The starting design was a 118-residue nanobody set against a GNAT family acetyltransferase from Cuneatibacter caecimuris. All structures and binding effects described here were computed, not measured.

Target sequence: MNVIGLITEENIIWAARIHSASWKESHKEICSEPFLERHTVDSQIQYIQKEISRGKKFYMLTDGEPVGIISVDVNLIENLYVLPEQQRKGYGTSLLRWAVSRCSGIPTLWILSTNTAARCLYEKEGFRLTGKIHPLSETLTELEMAMHTAKRRILL

Starting nanobody: QVQLQESGGGLVQAGGSLRLSCAGSGRTDGILIMAWFRQAPGKEREFVSSIDWDRGSTVYRDSVKGRFTIARDNAANAVYLQMNSLKPEDTAVYYCAAYDLDSGRTYWGQGTQVTVSS

Modelled complex:
Amino acid sequence: MNVIGLITEENIIWAARIHSASWKESHKEICSEPFLERHTVDSQIQYIQKEISRGKKFYMLTDGEPVGIISVDVNLIENLYVLPEQQRKGYGTSLLRWAVSRCSGIPTLWILSTNTAARCLYEKEGFRLTGKIHPLSETLTELEMAMHTAKRRILL
Amino acid sequence: QVQLQESGGGLVQAGGSLRLSCAGSGRTDGILIMAWFRQAPGKEREFVSSIDWDRGSTVYRDSVKGRFTIARDNAANAVYLQMNSLKPEDTAVYYCAAYDLDSGRTYWGQGTQVTVSS
Repeated sequence: MNVIGLITEENIIWAARIHSASWKESHKEICSEPFLERHTVDSQIQYIQKEISRGKKFYMLTDGEPVGIISVDVNLIENLYVLPEQQRKGYGTSLLRWAVSRCSGIPTLWILSTNTAARCLYEKEGFRLTGKIHPLSETLTELEMAMHTAKRRILL
Repeated sequence: QVQLQESGGGLVQAGGSLRLSCAGSGRTDGILIMAWFRQAPGKEREFVSSIDWDRGSTVYRDSVKGRFTIARDNAANAVYLQMNSLKPEDTAVYYCAAYDLDSGRTYWGQGTQVTVSS
């Protein structure tokens, strides 16, 4: 049974484990192994604690065990991660729809241009490119996506 | 949150040089890319240069290649932009940016004015 709940001091270590493991998997083709290895569970506890203290809401999906996380900052959706061994089971879709339901306005997110899997998920769920971009390097561009109000109403 | 502080802007005659610096503070261990952007009055913000903090590779806008150099100073946790052979067209507010992989967001400094007189 899928349960999505708020990340607090009581469950943050599980969220940090998900963040660390899934983050490394998501970025292994754009970062060196030494860079990836600095992304520890302890460093992610500190990251999540600091972001929560600034008002960001982190949520964890549990299906018998912790499987994924997502965060929402008003209308900005970030930090969607599902444990690698738990992917392609619909958990990412569930977390994304949860985060959309927590947005008071137009849900918005940013993706790296190289992240085609995430783009497919977001487009399937009704997000579209807004045209805003941030070039970062020769191979990396940050792309903004937003969910149209009509699509959001259908999903909700 | 990453906090960025630019310095080194000013007024310079065409053909002159300036060195901009940007120091990152706060939580910086997730920063993958640091970059310089610029915005002239009435124009959109445009990419100038970037450095990959992990691999060290650099990218330059074509119009600044050979004149501008981006470099990092690991000891100071800072990035520099050496701007040589400045032209009036380089006049803009220059912004430091950092892409943080943990948050998946780009953070921006407040900007520093560069003015190149002919």

Numbering runs sequentially along each chain, without an antibody scheme. The binder's CDR3 reached from the target's helical residues W23, H27 and Y47 to strand residues E78, L112 and E142. CDR1 and CDR2 met the target around S32, F35 and L136, while framework aromatics lay against its H134 and P135. Each trial changed the template, meaning the best design so far.

## Trial 1: S103N

With S103N in CDR3, predicted binding was likely worse than the template's. Serine had packed on target Y47 and hydrogen-bonded to it through its own backbone. Asparagine also packed and bonded there, while binder R27 lost its bond to the backbone of target S43. These small differences offered no clear explanation.

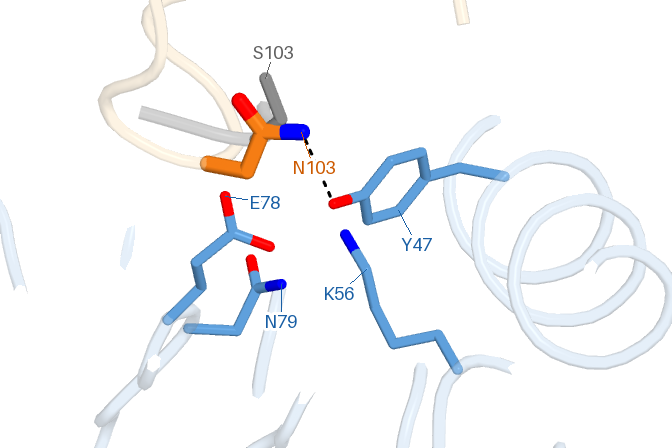
S103N near target Y47, K56, E78 and N79, with the old side chain gray, the new one orange and target residues blue. Throughout, dashed lines are the polar contacts of just the one model drawn; a bond that most other predictions lack is treated as absent in the text.

## Trial 2: T106L

In the computational screen, T106L in CDR3 was predicted to strengthen binding. Threonine's hydrogen bond to target E142 gave way to leucine packing against target H134 and L136. Nonpolar contact seemed worth more here than the polar bond, even though binder R27 again lost its bond to target S43. This variant became the template.

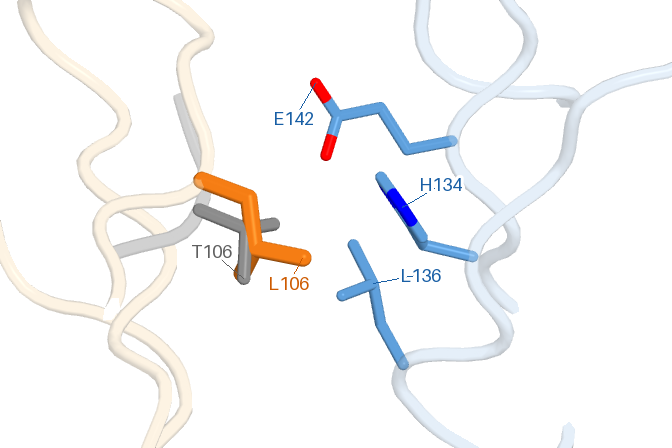
T106L beside target H134, L136 and E142.

## Trial 3: G30R

G30R in CDR1 was expected to disfavor binding. Glycine had only grazed target F35. Arginine packed on target R38 and H39 and bonded to the R38 backbone, but also brought two positive charges together. That repulsion may have outweighed the gains, and binder L101 also lost contact with target H27.

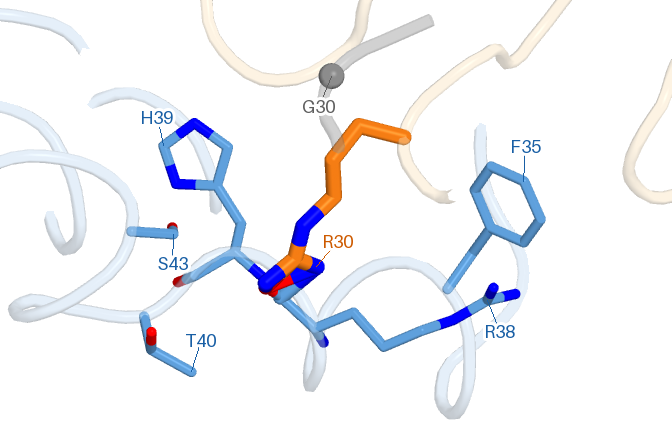
G30R near target F35, R38 and H39.

## Trial 4: Y99I

In the Y99I variant, the binder's predicted hold was far weaker. This CDR3 tyrosine had rested against target L112, L136 and E142. With isoleucine the complex could not be modelled with confidence, suggesting that a short, branched side chain could not replace the broad ring.

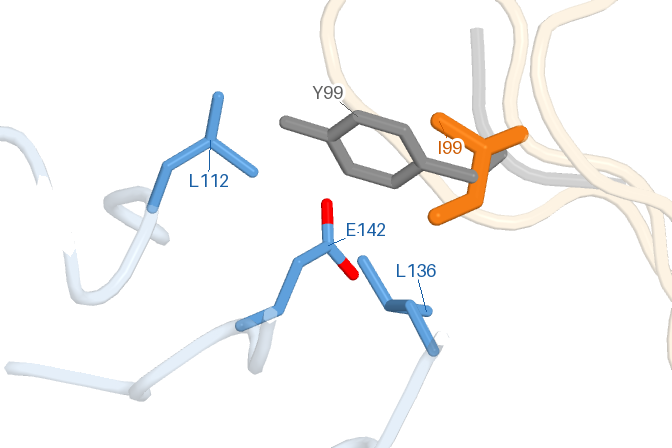
Y99I with target L112, L136 and E142.

## Trial 5: L101Q

Predicted binding with L101Q in CDR3 fell far below the template's. Leucine had nestled among target W23, H27, I30 and C31. Glutamine kept the backbone bond and packing with W23 but traded the other three for target F35 and H39. A polar amide was probably ill suited to this largely nonpolar pocket.

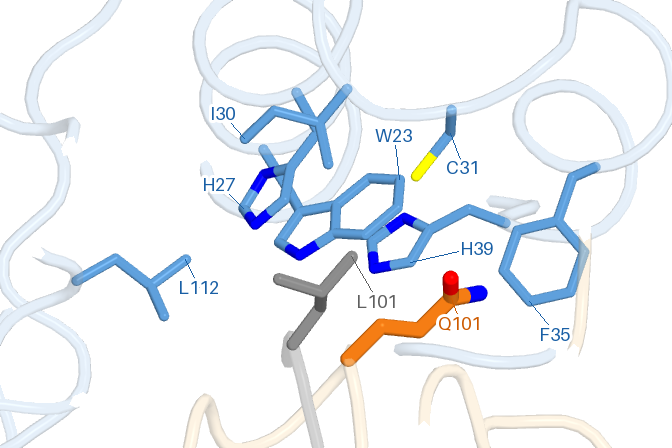
L101Q among target W23, H27, I30, C31, F35 and H39.

## Trial 6: R55S and L106I

Together, R55S in CDR2 and L106I in CDR3 were predicted to weaken binding greatly. Arginine had brushed target I30, whereas serine found no lasting partner. Isoleucine kept target H134 but lost L136, perhaps because it branches closer to the backbone. Neither change could be blamed separately.

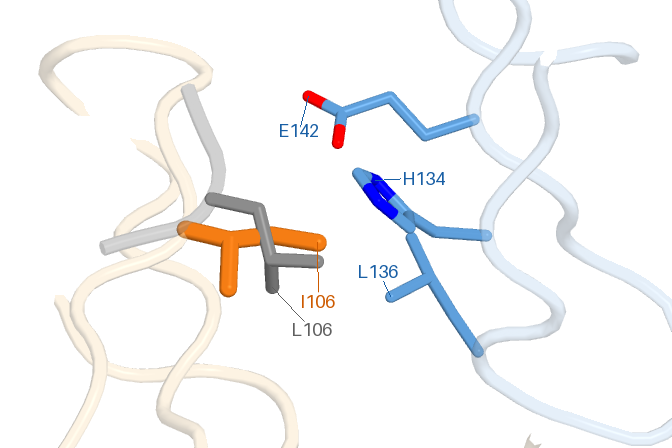
L106I beside target H134, L136 and E142.

## Trial 7: I33N

I33N in CDR1 strongly disfavored binding in the prediction. Isoleucine had packed against target L136. Asparagine stayed there and added a hydrogen bond to the L136 backbone, but this apparently did not repay the cost of putting a polar group against a leucine side chain.

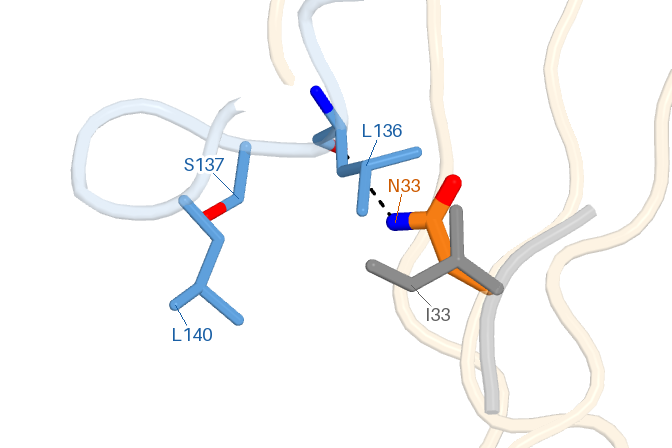
I33N near target L136, S137 and L140.

## Trial 8: Y107W

With Y107W in CDR3, the modelled hold on the target was weaker. Tyrosine had skimmed target E51 and K56, and tryptophan skimmed E51 and R54. The larger ring gained no firm packing, though such faint contacts did not explain the decline.

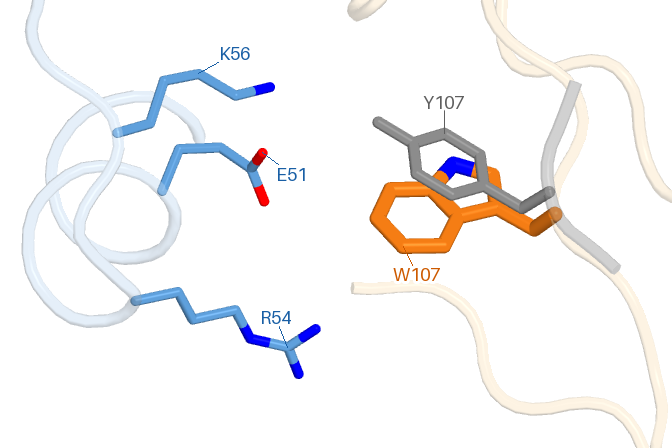
Y107W near target E51, R54 and K56.

## Trial 9: D29Y and L101Y

D29Y in CDR1 with L101Y in CDR3 gave much poorer predicted binding than the template. Where aspartate had lightly touched target F35 and S43, tyrosine packed on S43 and bonded to its side chain and backbone. Binder Y101 kept target W23, H27 and I30 but exchanged C31 for L112. The pocket may have been distorted, although the two effects were not separated.

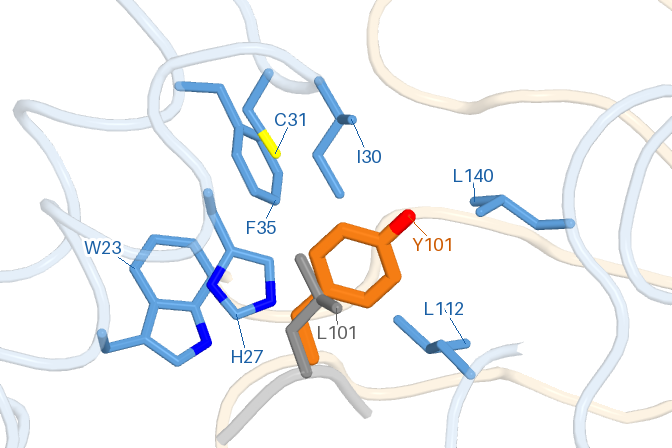
L101Y among target W23, H27, I30, C31 and L112.

## Trial 10: D100T

The screen predicted that D100T in CDR3 would weaken binding sharply. Aspartate had made only glancing contact with target Y47, as threonine did with W23. Elsewhere, binder R105 lost its salt bridge to target D73. Direct contacts explained little, and the aspartate may instead have supported the loop's shape.

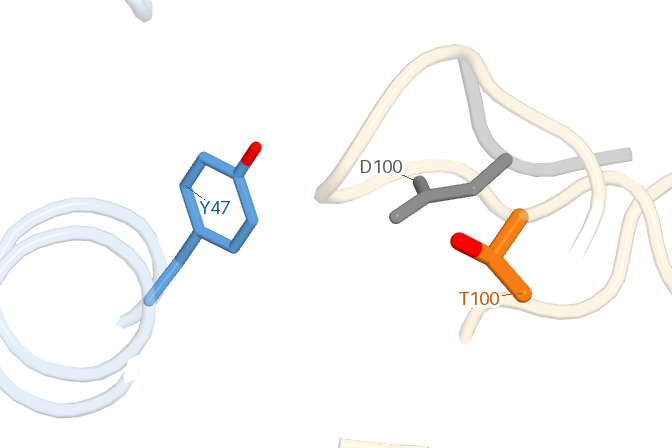
D100T near target Y47.

## Trial 11: D102S

D102S in CDR3 was computed to disfavor binding. Aspartate had packed on target Y47 and bonded to target W23, while its backbone bonded to target H19 and Y81. Serine kept only the H19 bond and packed on target H39. The smaller side chain probably engaged too little of this aromatic-rich site.

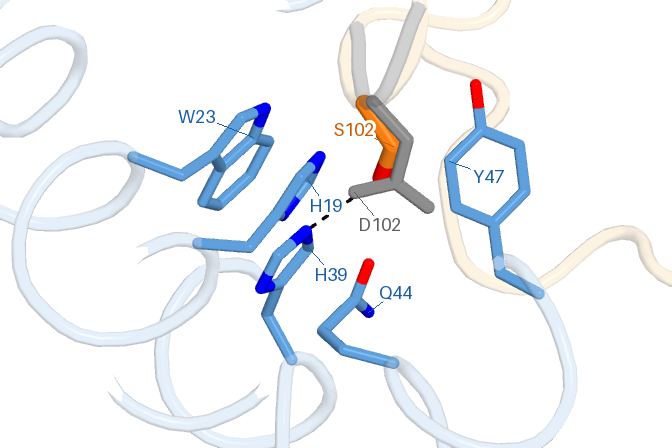
D102S among target H19, W23, H39 and Y47.

## Trial 12: G26A and L101F

In the variant combining G26A in CDR1 with L101F in CDR3, the predicted hold was weaker. Neither residue at binder position 26 touched the target consistently. Phenylalanine retained target W23, H27 and C31 but lost I30. A flat ring may have fitted less snugly than leucine, though an indirect effect of G26A remained possible.

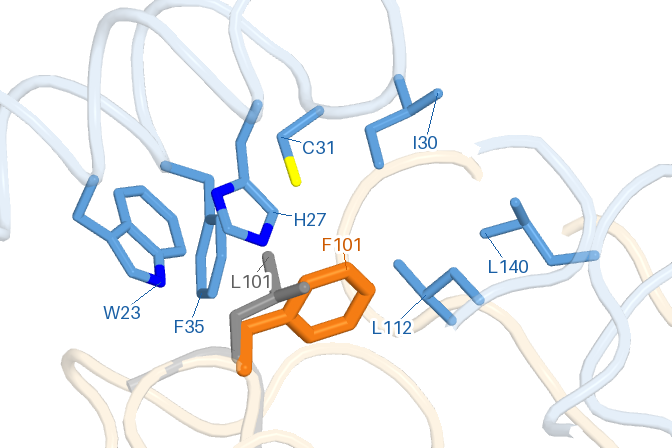
L101F among target W23, H27, I30 and C31.

## Trial 13: Y99L and L101Y

With Y99L and L101Y, both in CDR3, predicted binding was far worse than the template's. Binder L99 kept target L112 and L136 but no longer reached E142. Binder Y101 held only target W23, losing H27, I30 and C31. Packing thinned at both positions, so either or both could have been responsible.

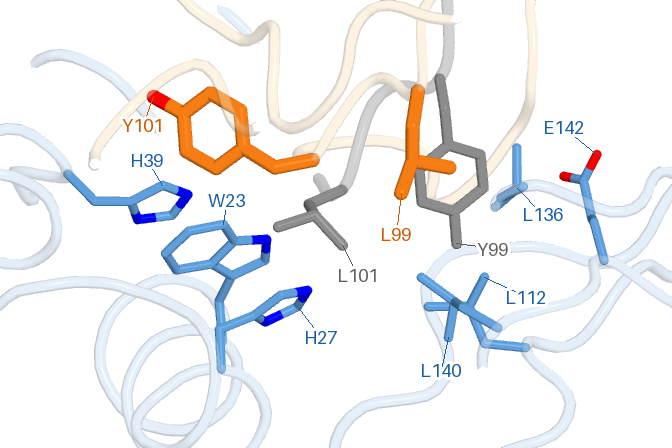
Y99L and L101Y with target W23, H27, L112, L136 and E142.

## Trial 14: L101F and Y107W

The CDR3 pair L101F and Y107W was predicted to weaken binding. Phenylalanine kept target W23 and H27 but swapped I30 and C31 for L112, while tryptophan merely brushed target R54. Since Y107W had been unfavorable alone, this trial said little about phenylalanine itself.

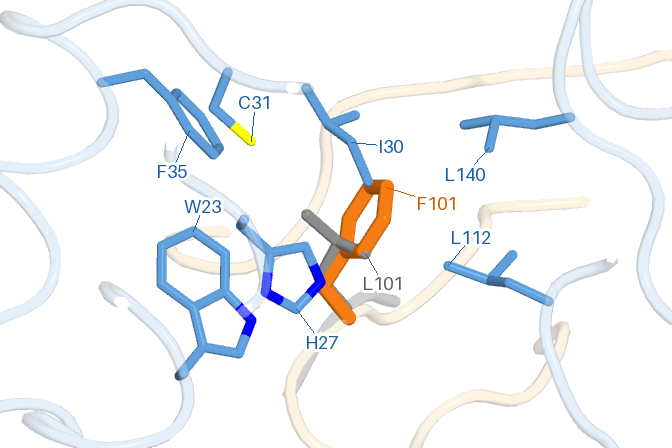
L101F with target W23, H27, I30, C31 and L112.

## Trial 15: D54W and L101E

D54W in CDR2 with L101E in CDR3 was expected to disfavor binding heavily. No reliable bound arrangement emerged. Aspartate had bonded to both the side chain and backbone of target S32, which a bulky tryptophan was unlikely to reproduce. Glutamate put a charge in place of the pocket-filling leucine. Either could have disrupted the interface.

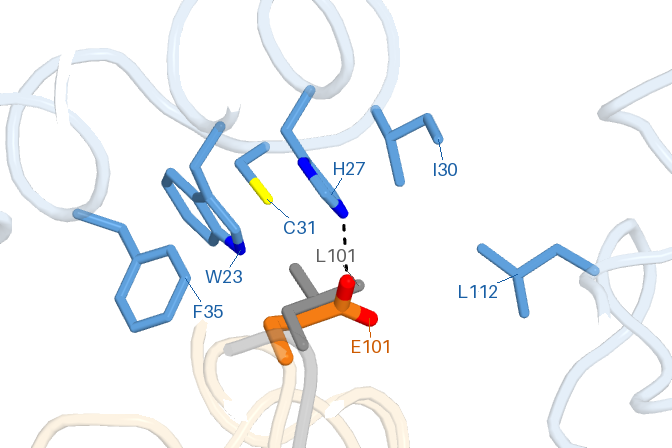
L101E with target W23, H27, I30 and C31.

## Trial 16: G30A

With G30A in CDR1, the predicted hold was about the same. Like glycine, alanine only grazed target F35. Binder D29 and R55 gained hydrogen bonds to target R38 and C31 respectively, without evident benefit. A small, uncharged side chain seemed tolerated, but the template kept its glycine.

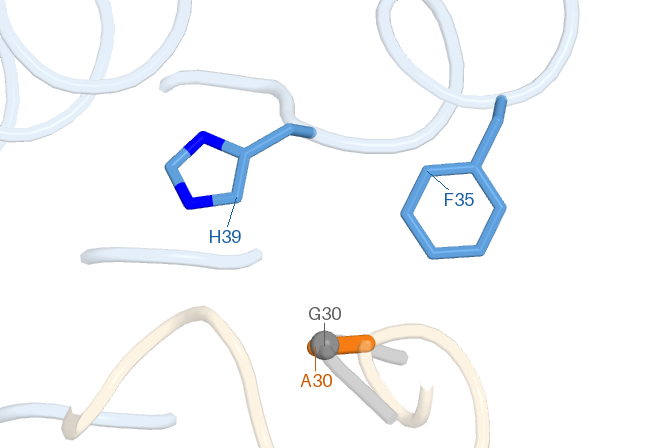
G30A near target F35 and H39.

## Trial 17: S103N and R105K

With S103N and R105K in CDR3, predicted binding was likely better than the template's. Asparagine packed on target Y47 as serine had. Lysine kept the salt bridge to target E78 and stayed near the like-charged K56, but gave up arginine's bridge to D73 and packing on L76 and E78. These contacts did not explain the gain. S103N had been unfavorable on the starting design, but R105K was never tried alone, so the credit stayed with the pair. Both entered the template.

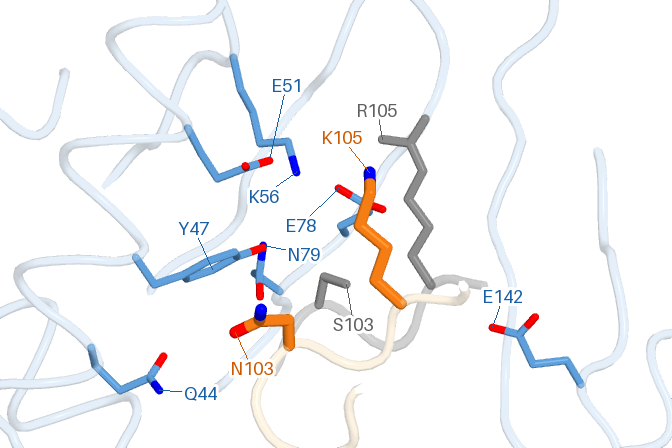
S103N and R105K near target Y47, K56 and E78.

## Trial 18: D102F

In the screen, D102F in CDR3 was predicted to strengthen binding. In this template, aspartate had packed on and bonded to target H39. Phenylalanine lost that bond, kept the backbone bond to target W23, and packed against W23, F35, R38 and H39. The ring probably filled an aromatic-lined space that aspartate and serine had left underused. The change was kept.

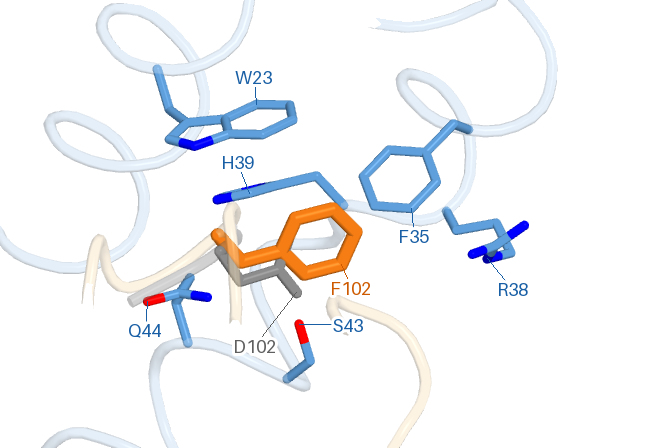
D102F among target W23, F35, R38 and H39.

## What the predictions favored

The best design carried D102F, S103N, R105K and T106L. Its predicted binding was far better than the starting design's, and its interface was modelled with confidence.

Final nanobody: QVQLQESGGGLVQAGGSLRLSCAGSGRTDGILIMAWFRQAPGKEREFVSSIDWDRGSTVYRDSVKGRFTIARDNAANAVYLQMNSLKPEDTAVYYCAAYDLFNGKLYWGQGTQVTVSS

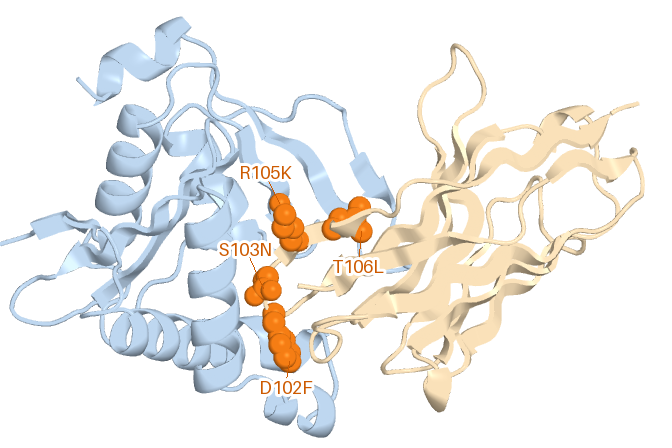
The whole final complex, with the target pale blue, the binder pale orange and side chains that differ from the start as orange spheres.

The predictions favored nonpolar packing on two parts of the target. Around target W23 and F35, they preferred leucine at binder position 101 and phenylalanine at 102. Around target L112, H134 and L136, they preferred the binder's Y99, I33 and L106, with framework F37, F47 and W108 covering target H134 and P135.

The favored design also kept binder D100 and Y107, D54 bonded to target S32, and K105 paired with target E78 alongside N103. Binder position 30 was best left small and uncharged. The predictions argued against polar replacements at binder positions 33 and 101, smaller side chains at 99, serine at 102 and a positive charge beside target R38. Every variant that replaced binder L101 fared worse, though only glutamine was tried alone.